The target was a META domain-containing protein.

Target sequence: MKYSNNIVAVFFLPLALAACTPDESLTAFVPPGSTWTLIEMNGEPVRFDTTLTFPEPGRIEGQAVCNRYSAAQTAPYPWFDAEDFVATKMACDGLADEQAYFDTLASIAFSEVSGPSLALSGESGEELIFALQ

Starting nanobody (VHH), numbered sequentially along the chain: QVQLVESGGGLVQAGASLRLSCAASGSIDDTGKAFFGWYRQAPGKQRELVAAISLRNGFRNYADSVKGRFTISRDRAKNMVYLQMNSLKPEDTAVYYCNFVQAGKGSYRQSWGQGTQVTVSS

Backbone model:
Amino acid sequence: MKYSNNIVAVFFLPLALAACTPDESLTAFVPPGSTWTLIEMNGEPVRFDTTLTFPEPGRIEGQAVCNRYSAAQTAPYPWFDAEDFVATKMACDGLADEQAYFDTLASIAFSEVSGPSLALSGESGEELIFALQ
Amino acid sequence: QVQLVESGGGLVQAGASLRLSCAASGSIDDTGKAFFGWYRQAPGKQRELVAAISLRNGFRNYADSVKGRFTISRDRAKNMVYLQMNSLKPEDTAVYYCNFVQAGKGSYRQSWGQGTQVTVSS
């Protein structure tokens, strides 16, 4: 039985570590596929249904009172910055609560994940508290 | 591009204090959306946020595990960022990294320092 010697050259690309850019956005710090339910806005409990999800790196999505929404969120954790906001254009009872949520979300600058709790806060004291669904 | 150099790490006993320094150089826009931060990474663990300071208004954010013990501060005139670490615990043992994040056109730009080792013995 003849045995051939094969030399496999392993090329170490030092740039391979630099070319690996792990997701540093909030998406990487929440459970994959998780849904978060809004429970407080600006210090007050909410009685309307609003969700936040993290479908992929650099994106947020959810269902607000009347509309589904999405935005870019590429800021690295713990920074938070919702940009390029898009929502459907349905009207329903509670549209004012939805607009208050969207306005607050647009003002957020920081995020903090602590187990089943997600806090978003702005530099002027704006606050959204979510619970893991 | 911002360059960051950390200093001030070392070996200390539990209960001691250390002050880390981060010298920053390069273009920094204090009016924009930007942060300095301190991260740490212990062996076999993910890098975690310790503290961050907003350049725009100086708002500071801390990990729960360090609240009340650690303080981030900035000297804008010297382009220095500090982490005062008091009441150190063995769990604080890690490589500490200075970080800068700034909004740019279409993305965020990040800079990292080389890291400084902090070792807290029991």
């Amino acid at each position: 039985m003849k045995y051939s010697n094969n030399i496999v050259a392993v090329f170490f690309l030092p740039l391979a570590l630099a070319a690996c850019t792990p997701d540093e956005s909030l998406t990487a710090f929440v459970p994959p596929g998780s849904t978060w339910t809004l429970i407080e806005m600006n210090g007050e409990p909410v009685r309307f249904d609003t969700t936040l999800t993290f479908p992929e790196p650099g994106r947020i999505e959810g269902q607000a009172v009347c509309n589904r929404y999405s935005a870019a969120q590429t800021a690295p954790y713990p920074w938070f910055d919702a940009e390029d906001f898009v929502a459907t254009k349905m009207a329903c009872d509670g549209l004012a609560d939805e607009q208050a949520y969207f306005d607050t979300l647009a003002s957020i600058a920081f995020s903090e994940v602590s187990g089943p709790s997600l806090a978003l806060s702005g530099e002027s004291g704006e606050e959204l508290i979510f619970a893991l669904q | 591009q911002v360059q960051l150099v950390e200093s001030g790490g070392g070996l200390v006993q539990a209960g001691a204090s250390l002050r880390l320094s981060c010298a920053a150089s390069g273009s920094i826009d204090d009016t924009g959306k930007a942060f300095f931060g301190w991260y740490r990474q212990a062996p076999g663990k993910q890098r975690e946020l310790v503290a961050a300071i907003s350049l725009r208004n100086g708002f500071r954010n801390y990990a729960d595990s360090v609240k009340g013990r650690f303080t981030i501060s900035r000297d804008r005139a010297k382009n220095m960022v500090y982490l005062q670490m008091n009441s150190l615990k063995p769990e604080d043992t890690a490589v500490y990294y200075c970080n800068f994040v700034q909004a740019g056109k279409g993305s965020y730009r990040q800079s990292w320092g080389q890291g400084t080792q902090v070792t807290v013995s029991s």

All structures and all shifts in binding described here were computed, and none was checked by experiment.

The first variant was F35L, in CDR1 of the nanobody, where Phe35 lay against the target's Trp79 and Phe110. It ranked lower than the starting design, which remained the reference (the best design so far). No reliable pose was obtained, but a plausible reading is that leucine was too small to replace a flat ring against two aromatic side chains.

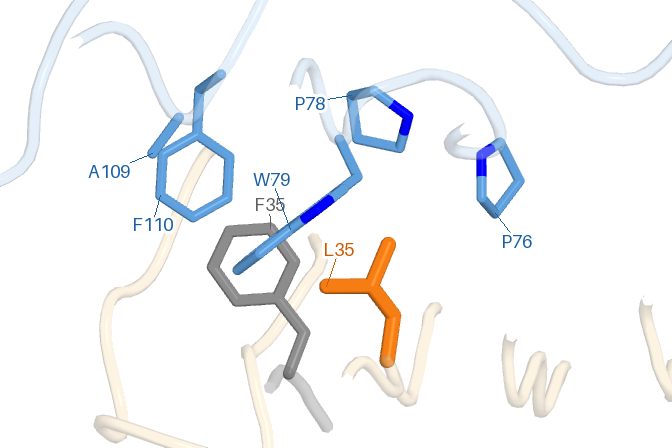
F35L, with the old side chain in gray, the new one in orange, and target residues including Trp79 and Phe110 in blue. Each close-up shows one of several predicted models, with close polar atoms joined by dashes; the text counts only contacts that most of the models share.

Y108E changed a CDR3 tyrosine that rested on target Thr74, Ala75, Pro76 and Asp81 and hydrogen-bonded to Asp81. The change was computed to be unfavorable, and the binding geometry was uncertain. Glutamate probably gave up the ring's packing while bringing a negative charge toward an aspartate.

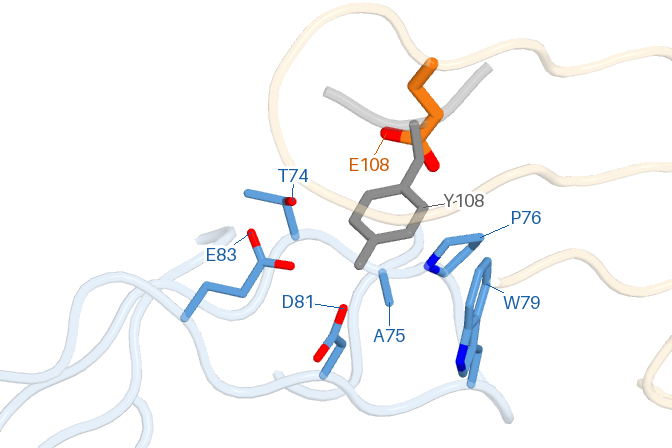
Y108E laid onto the reference pose, with target Thr74, Ala75, Pro76 and Asp81.

In CDR2, S54N/N57P replaced two residues that both hydrogen-bonded to target Glu123, with Asn57 also packing against it. This variant was inferior by the score and could not be placed with confidence. Proline cannot donate a hydrogen bond and restricts the backbone, while asparagine is longer than serine, so either change could have disturbed the fit around Glu123.

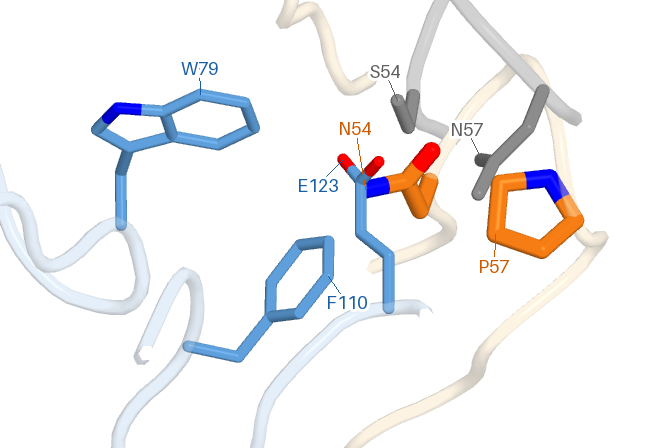
S54N/N57P with target Trp79, Phe110 and Glu123.

Y108R put a positive residue in place of the tyrosine that covered target Thr74 through Pro76 and bonded to Asp81. It ranked lower, with no dependable pose. Arginine might seem a natural partner for Asp81, but the loss with both charges suggests that the shape of the ring mattered more here than electrostatics.

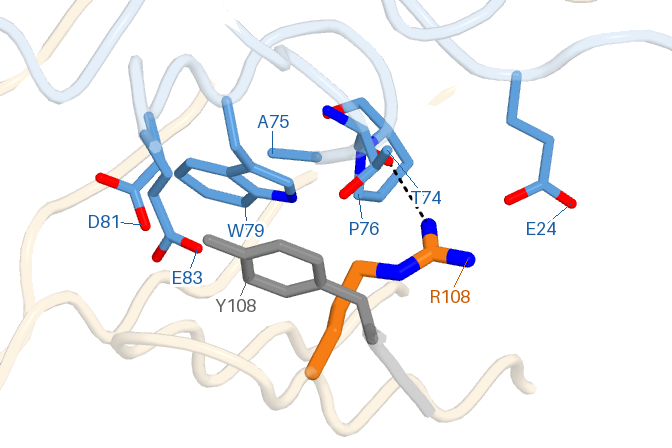
Y108R with target residues including Glu24, Pro76, Asp81 and Glu83.

N57Y/Q102W introduced two aromatics, one at Asn57, a partner of target Glu123, and one at Gln102 in CDR3, which had no persistent target contact. The pair was computed to be unfavorable, and its contacts could not be assigned. Loss of the asparagine's hydrogen bond or poorly accommodated bulk could explain this, but the two changes were not separated.

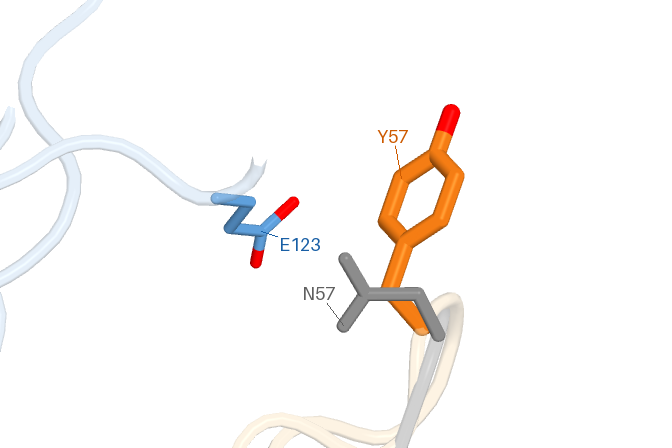
N57Y laid onto the reference pose, with target Glu123.

F35L/F59Y altered two rings that touched target Phe110: Phe35, which also met Trp79, and Phe59 in CDR2. By the score, it was inferior to the reference. No clear pose emerged. F35L had already ranked lower alone and may account for the result, so little can be concluded about the added hydroxyl at position 59.

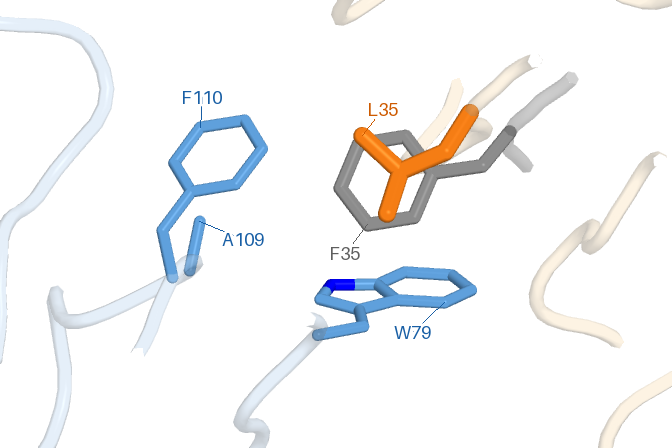
F35L from the double variant, with target Trp79, Ala109 and Phe110.

With F35M, the ring against target Trp79 and Phe110 became a flexible, sulfur-containing chain. The variant ranked lower, and its placement was unresolved. Methionine often packs well against aromatics, so the result hints that this site preferred a broad, rigid face.

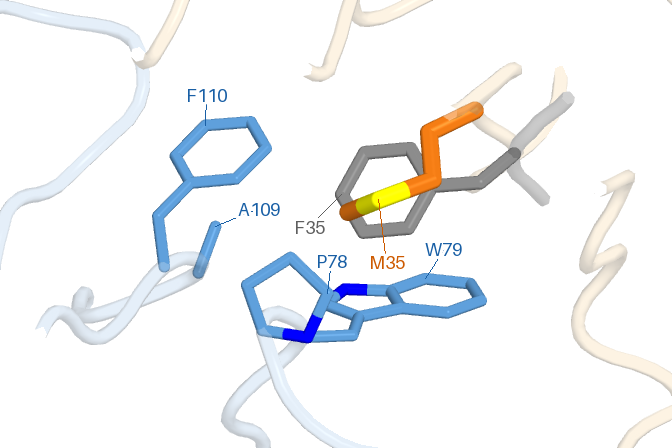
F35M with target Pro78, Trp79, Ala109 and Phe110.

S54H/A103Y enlarged both Ser54, a hydrogen-bond partner of target Glu123, and Ala103, a CDR3 residue with no lasting contact. The combination was computed to be unfavorable and gave no trustworthy structure of the complex. Histidine may have been too large for the serine's place, although the result could not be assigned to either position.

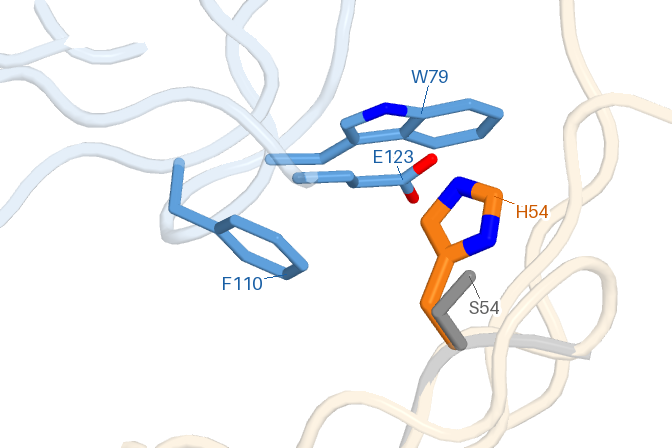
S54H laid onto the reference pose, with target Trp79, Phe110 and Glu123.

K33G removed a CDR1 side chain that packed against target Asp81 and formed salt bridges with Asp81 and Glu83. The result was inferior by the score. The pose was uncertain, but losing a positive charge beside two carboxylates was a likely cause, and glycine may also have loosened the loop.

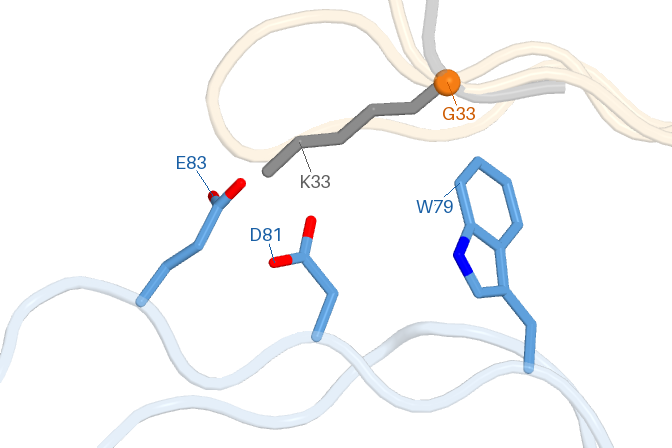
K33G laid onto the reference pose, with target Trp79, Asp81 and Glu83.

R56G removed the CDR2 arginine that formed a salt bridge with target Glu123. It ranked about level with the reference and was not kept. With no reliable pose to inspect, one can only infer that this bridge contributed little overall, or that glycine somehow offset its loss.

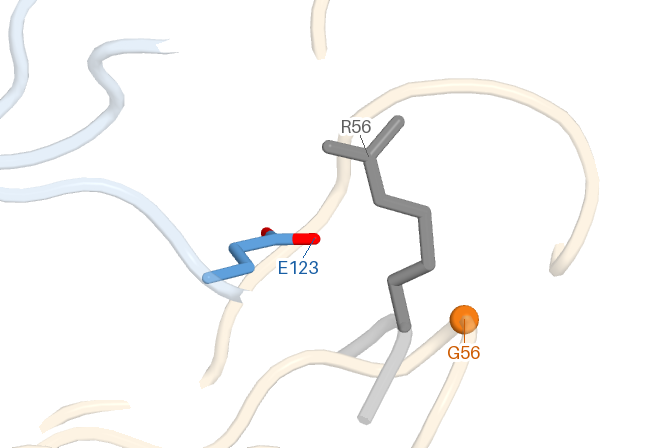
R56G with target Glu123.

F35I placed a branched aliphatic residue where the phenyl ring had met target Trp79 and Phe110. It was computed to be unfavorable, and the complex was poorly defined. Leucine, methionine and isoleucine had now all fallen short, which suggests that hydrophobicity without the ring's size and flatness was insufficient.

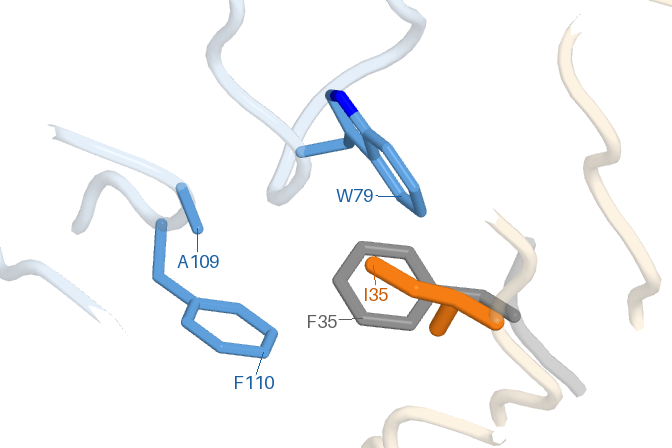
F35I with target Trp79, Ala109 and Phe110.

N57I exchanged the amide that touched and hydrogen-bonded to target Glu123 for a nonpolar side chain of similar size. This variant ranked lower. Its contacts could not be read with confidence, but isoleucine has no side-chain donor and was presumably a poor neighbor for a charged residue.

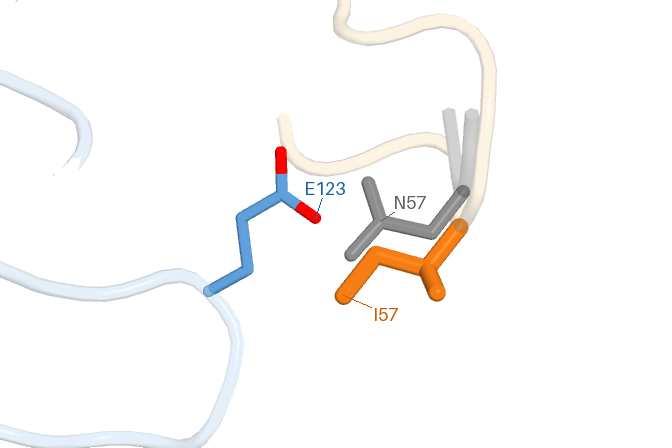
N57I with target Glu123.

R56K kept the positive charge of the arginine paired with target Glu123, on a shorter side chain. The change was computed to be roughly neutral, and the starting design stayed the reference. Lys56 held no consistent contact with the target, again suggesting that the salt bridge was dispensable in this background.

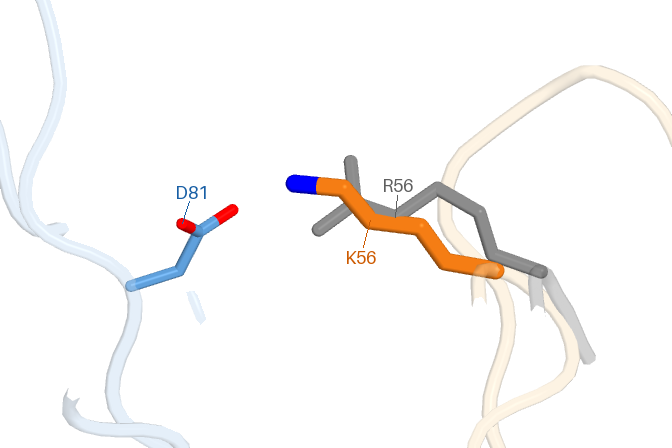
R56K with the reference binder laid onto the new pose, and target Asp81.

A103F placed a phenyl ring in CDR3, where Ala103 had made no stable contact with the target. The variant ranked far higher and became the reference. Phe103 packed against target Ala75, Trp79 and Asp81. Elsewhere, the binder's Lys33 gained hydrogen bonds to the backbone of target Phe80 and Ile108 and a contact with Ala109, while Asn57 lost its hold on target Glu123 and Val101 lost its contact with target Pro76. The ring probably covered surface that alanine could not reach, and may have settled the nanobody so that Lys33 could engage the backbone. In hindsight, this casts suspicion on the histidine in S54H/A103Y, though tyrosine was never tested alone.

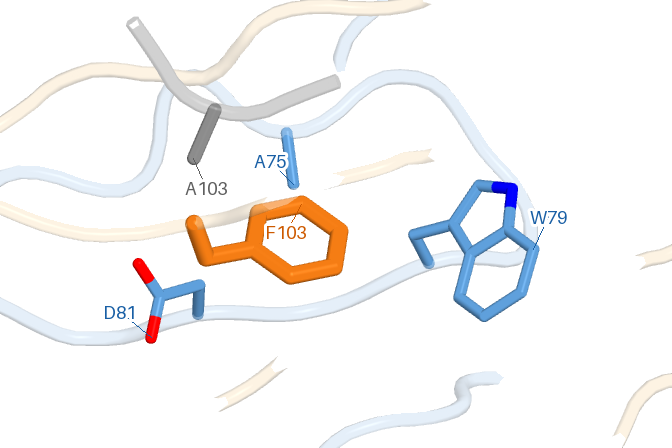
A103F with target Ala75, Trp79 and Asp81.

F103V shortened the side chain that now lay on target Ala75, Trp79 and Asp81. It was far inferior by the score, so Phe103 stayed. Val103 still touched Ala75 and Asp81 but no longer reached Trp79. The binder's Leu49 also lost Trp79, and Lys33 lost its bond to the target's Phe80 backbone and its contact with Ala109, although Val101 regained Pro76. This partial reversal supports the idea that reaching Trp79 was much of phenylalanine's value.

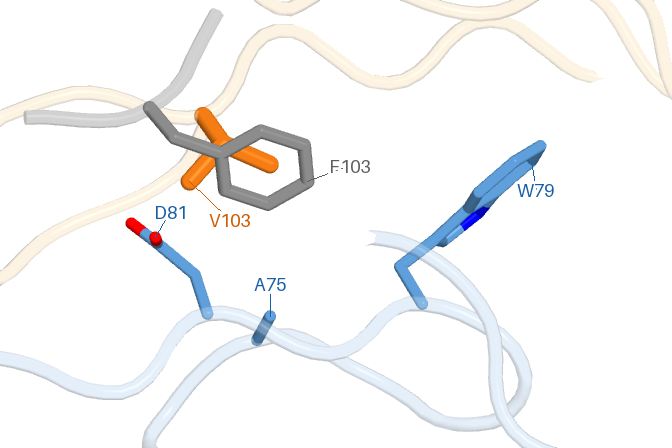
F103V with target Ala75, Trp79 and Asp81.

K105S/S107G changed two nearby CDR3 residues. Lys105 had a backbone hydrogen bond to target Glu83, and Ser107 only grazed target Thr74, Asp81 and Glu83. The variant was superior by the score, and both changes joined A103F in the reference. Gly107 made a backbone hydrogen bond to Glu83, while Ser105 had only marginal contact with it. Glycine may have let the loop turn its backbone toward the carboxylate, but neither change was tried alone, so the credit belongs to the pair.

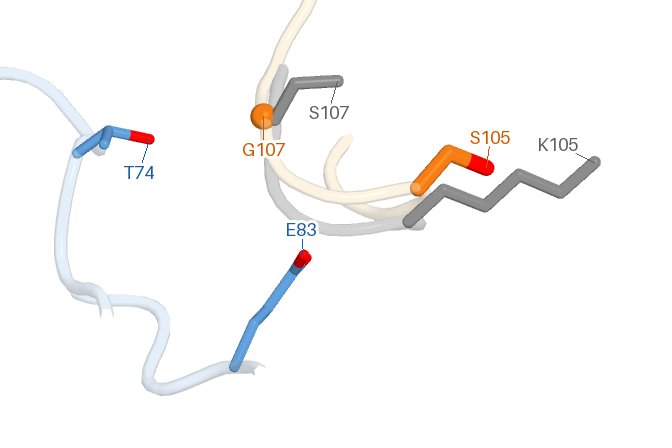
K105S/S107G with target Thr74 and Glu83.

On this reference, R56L replaced the arginine salt-bridged to target Glu123 with a hydrophobic residue. It ranked lower and was dropped. Leu56 merely brushed Glu123. Since glycine and lysine had been tolerated, the missing bridge alone is an incomplete explanation. Leucine may have suited these polar surroundings poorly, or the bridge may have mattered more after the CDR3 changes.

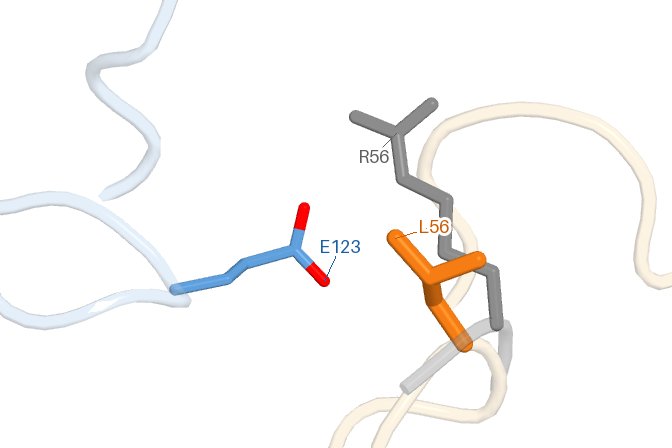
R56L with target Glu123.

S105E introduced a negative charge at a serine that was only in light contact with target Glu83. The ranking was essentially unchanged, and Ser105 was retained. Glu105 likewise made little contact with Glu83, so its side chain could probably keep far enough away to avoid repulsion.

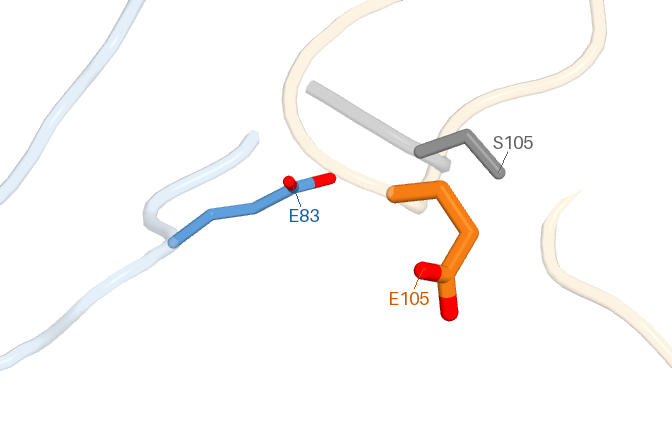
S105E with target Glu83.

The best design overall was A103F/K105S/S107G, which ranked far higher than the starting nanobody and had a confidently predicted interface.

Final sequence: QVQLVESGGGLVQAGASLRLSCAASGSIDDTGKAFFGWYRQAPGKQRELVAAISLRNGFRNYADSVKGRFTISRDRAKNMVYLQMNSLKPEDTAVYYCNFVQFGSGGYRQSWGQGTQVTVSS

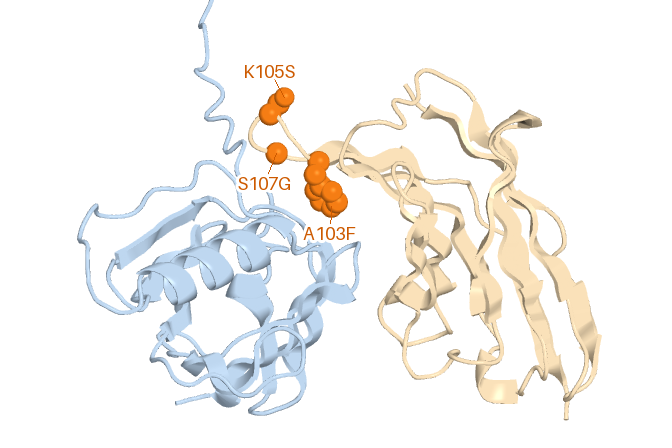
The whole final complex, with the target in pale blue, the binder in pale orange and the side chains that differ from the start as orange spheres.

For this target, the predictions favored aromatic packing around its Trp79 and Phe110. Phenylalanine at binder position 103 gave the largest gain, and phenylalanine at 35 outranked all three nonaromatic replacements. In the final model, the binder's Leu49, Ala52 and Val101 also packed against Trp79, Tyr39 hydrogen-bonded to it, and Ala52, Phe59 and Asn61 lay against Phe110, although none of these was varied alone. Binder Tyr108 covered target Thr74 through Pro76 and was preferred over both glutamate and arginine.

The target's acidic residues were best met in different ways. For Asp81, the predictions favored binder Lys33, which supplied a salt bridge and also bonded to the target backbone. For Glu83, they favored a CDR3 loop of small residues, with backbone hydrogen bonds from Gly104, Gly106 and Gly107, while position 105 accepted either serine or glutamate. For Glu123, they favored keeping the small polar Ser54 and Asn57, though the evidence for Ser54 came only from double changes. Position 56 tolerated glycine or lysine in the starting design.

By these predictions, the things to avoid were replacing the rings at 35, 103 or 108 with nonaromatic side chains, stripping away Lys33, and putting branched hydrophobic residues at 56 or 57 beside the target's Glu123.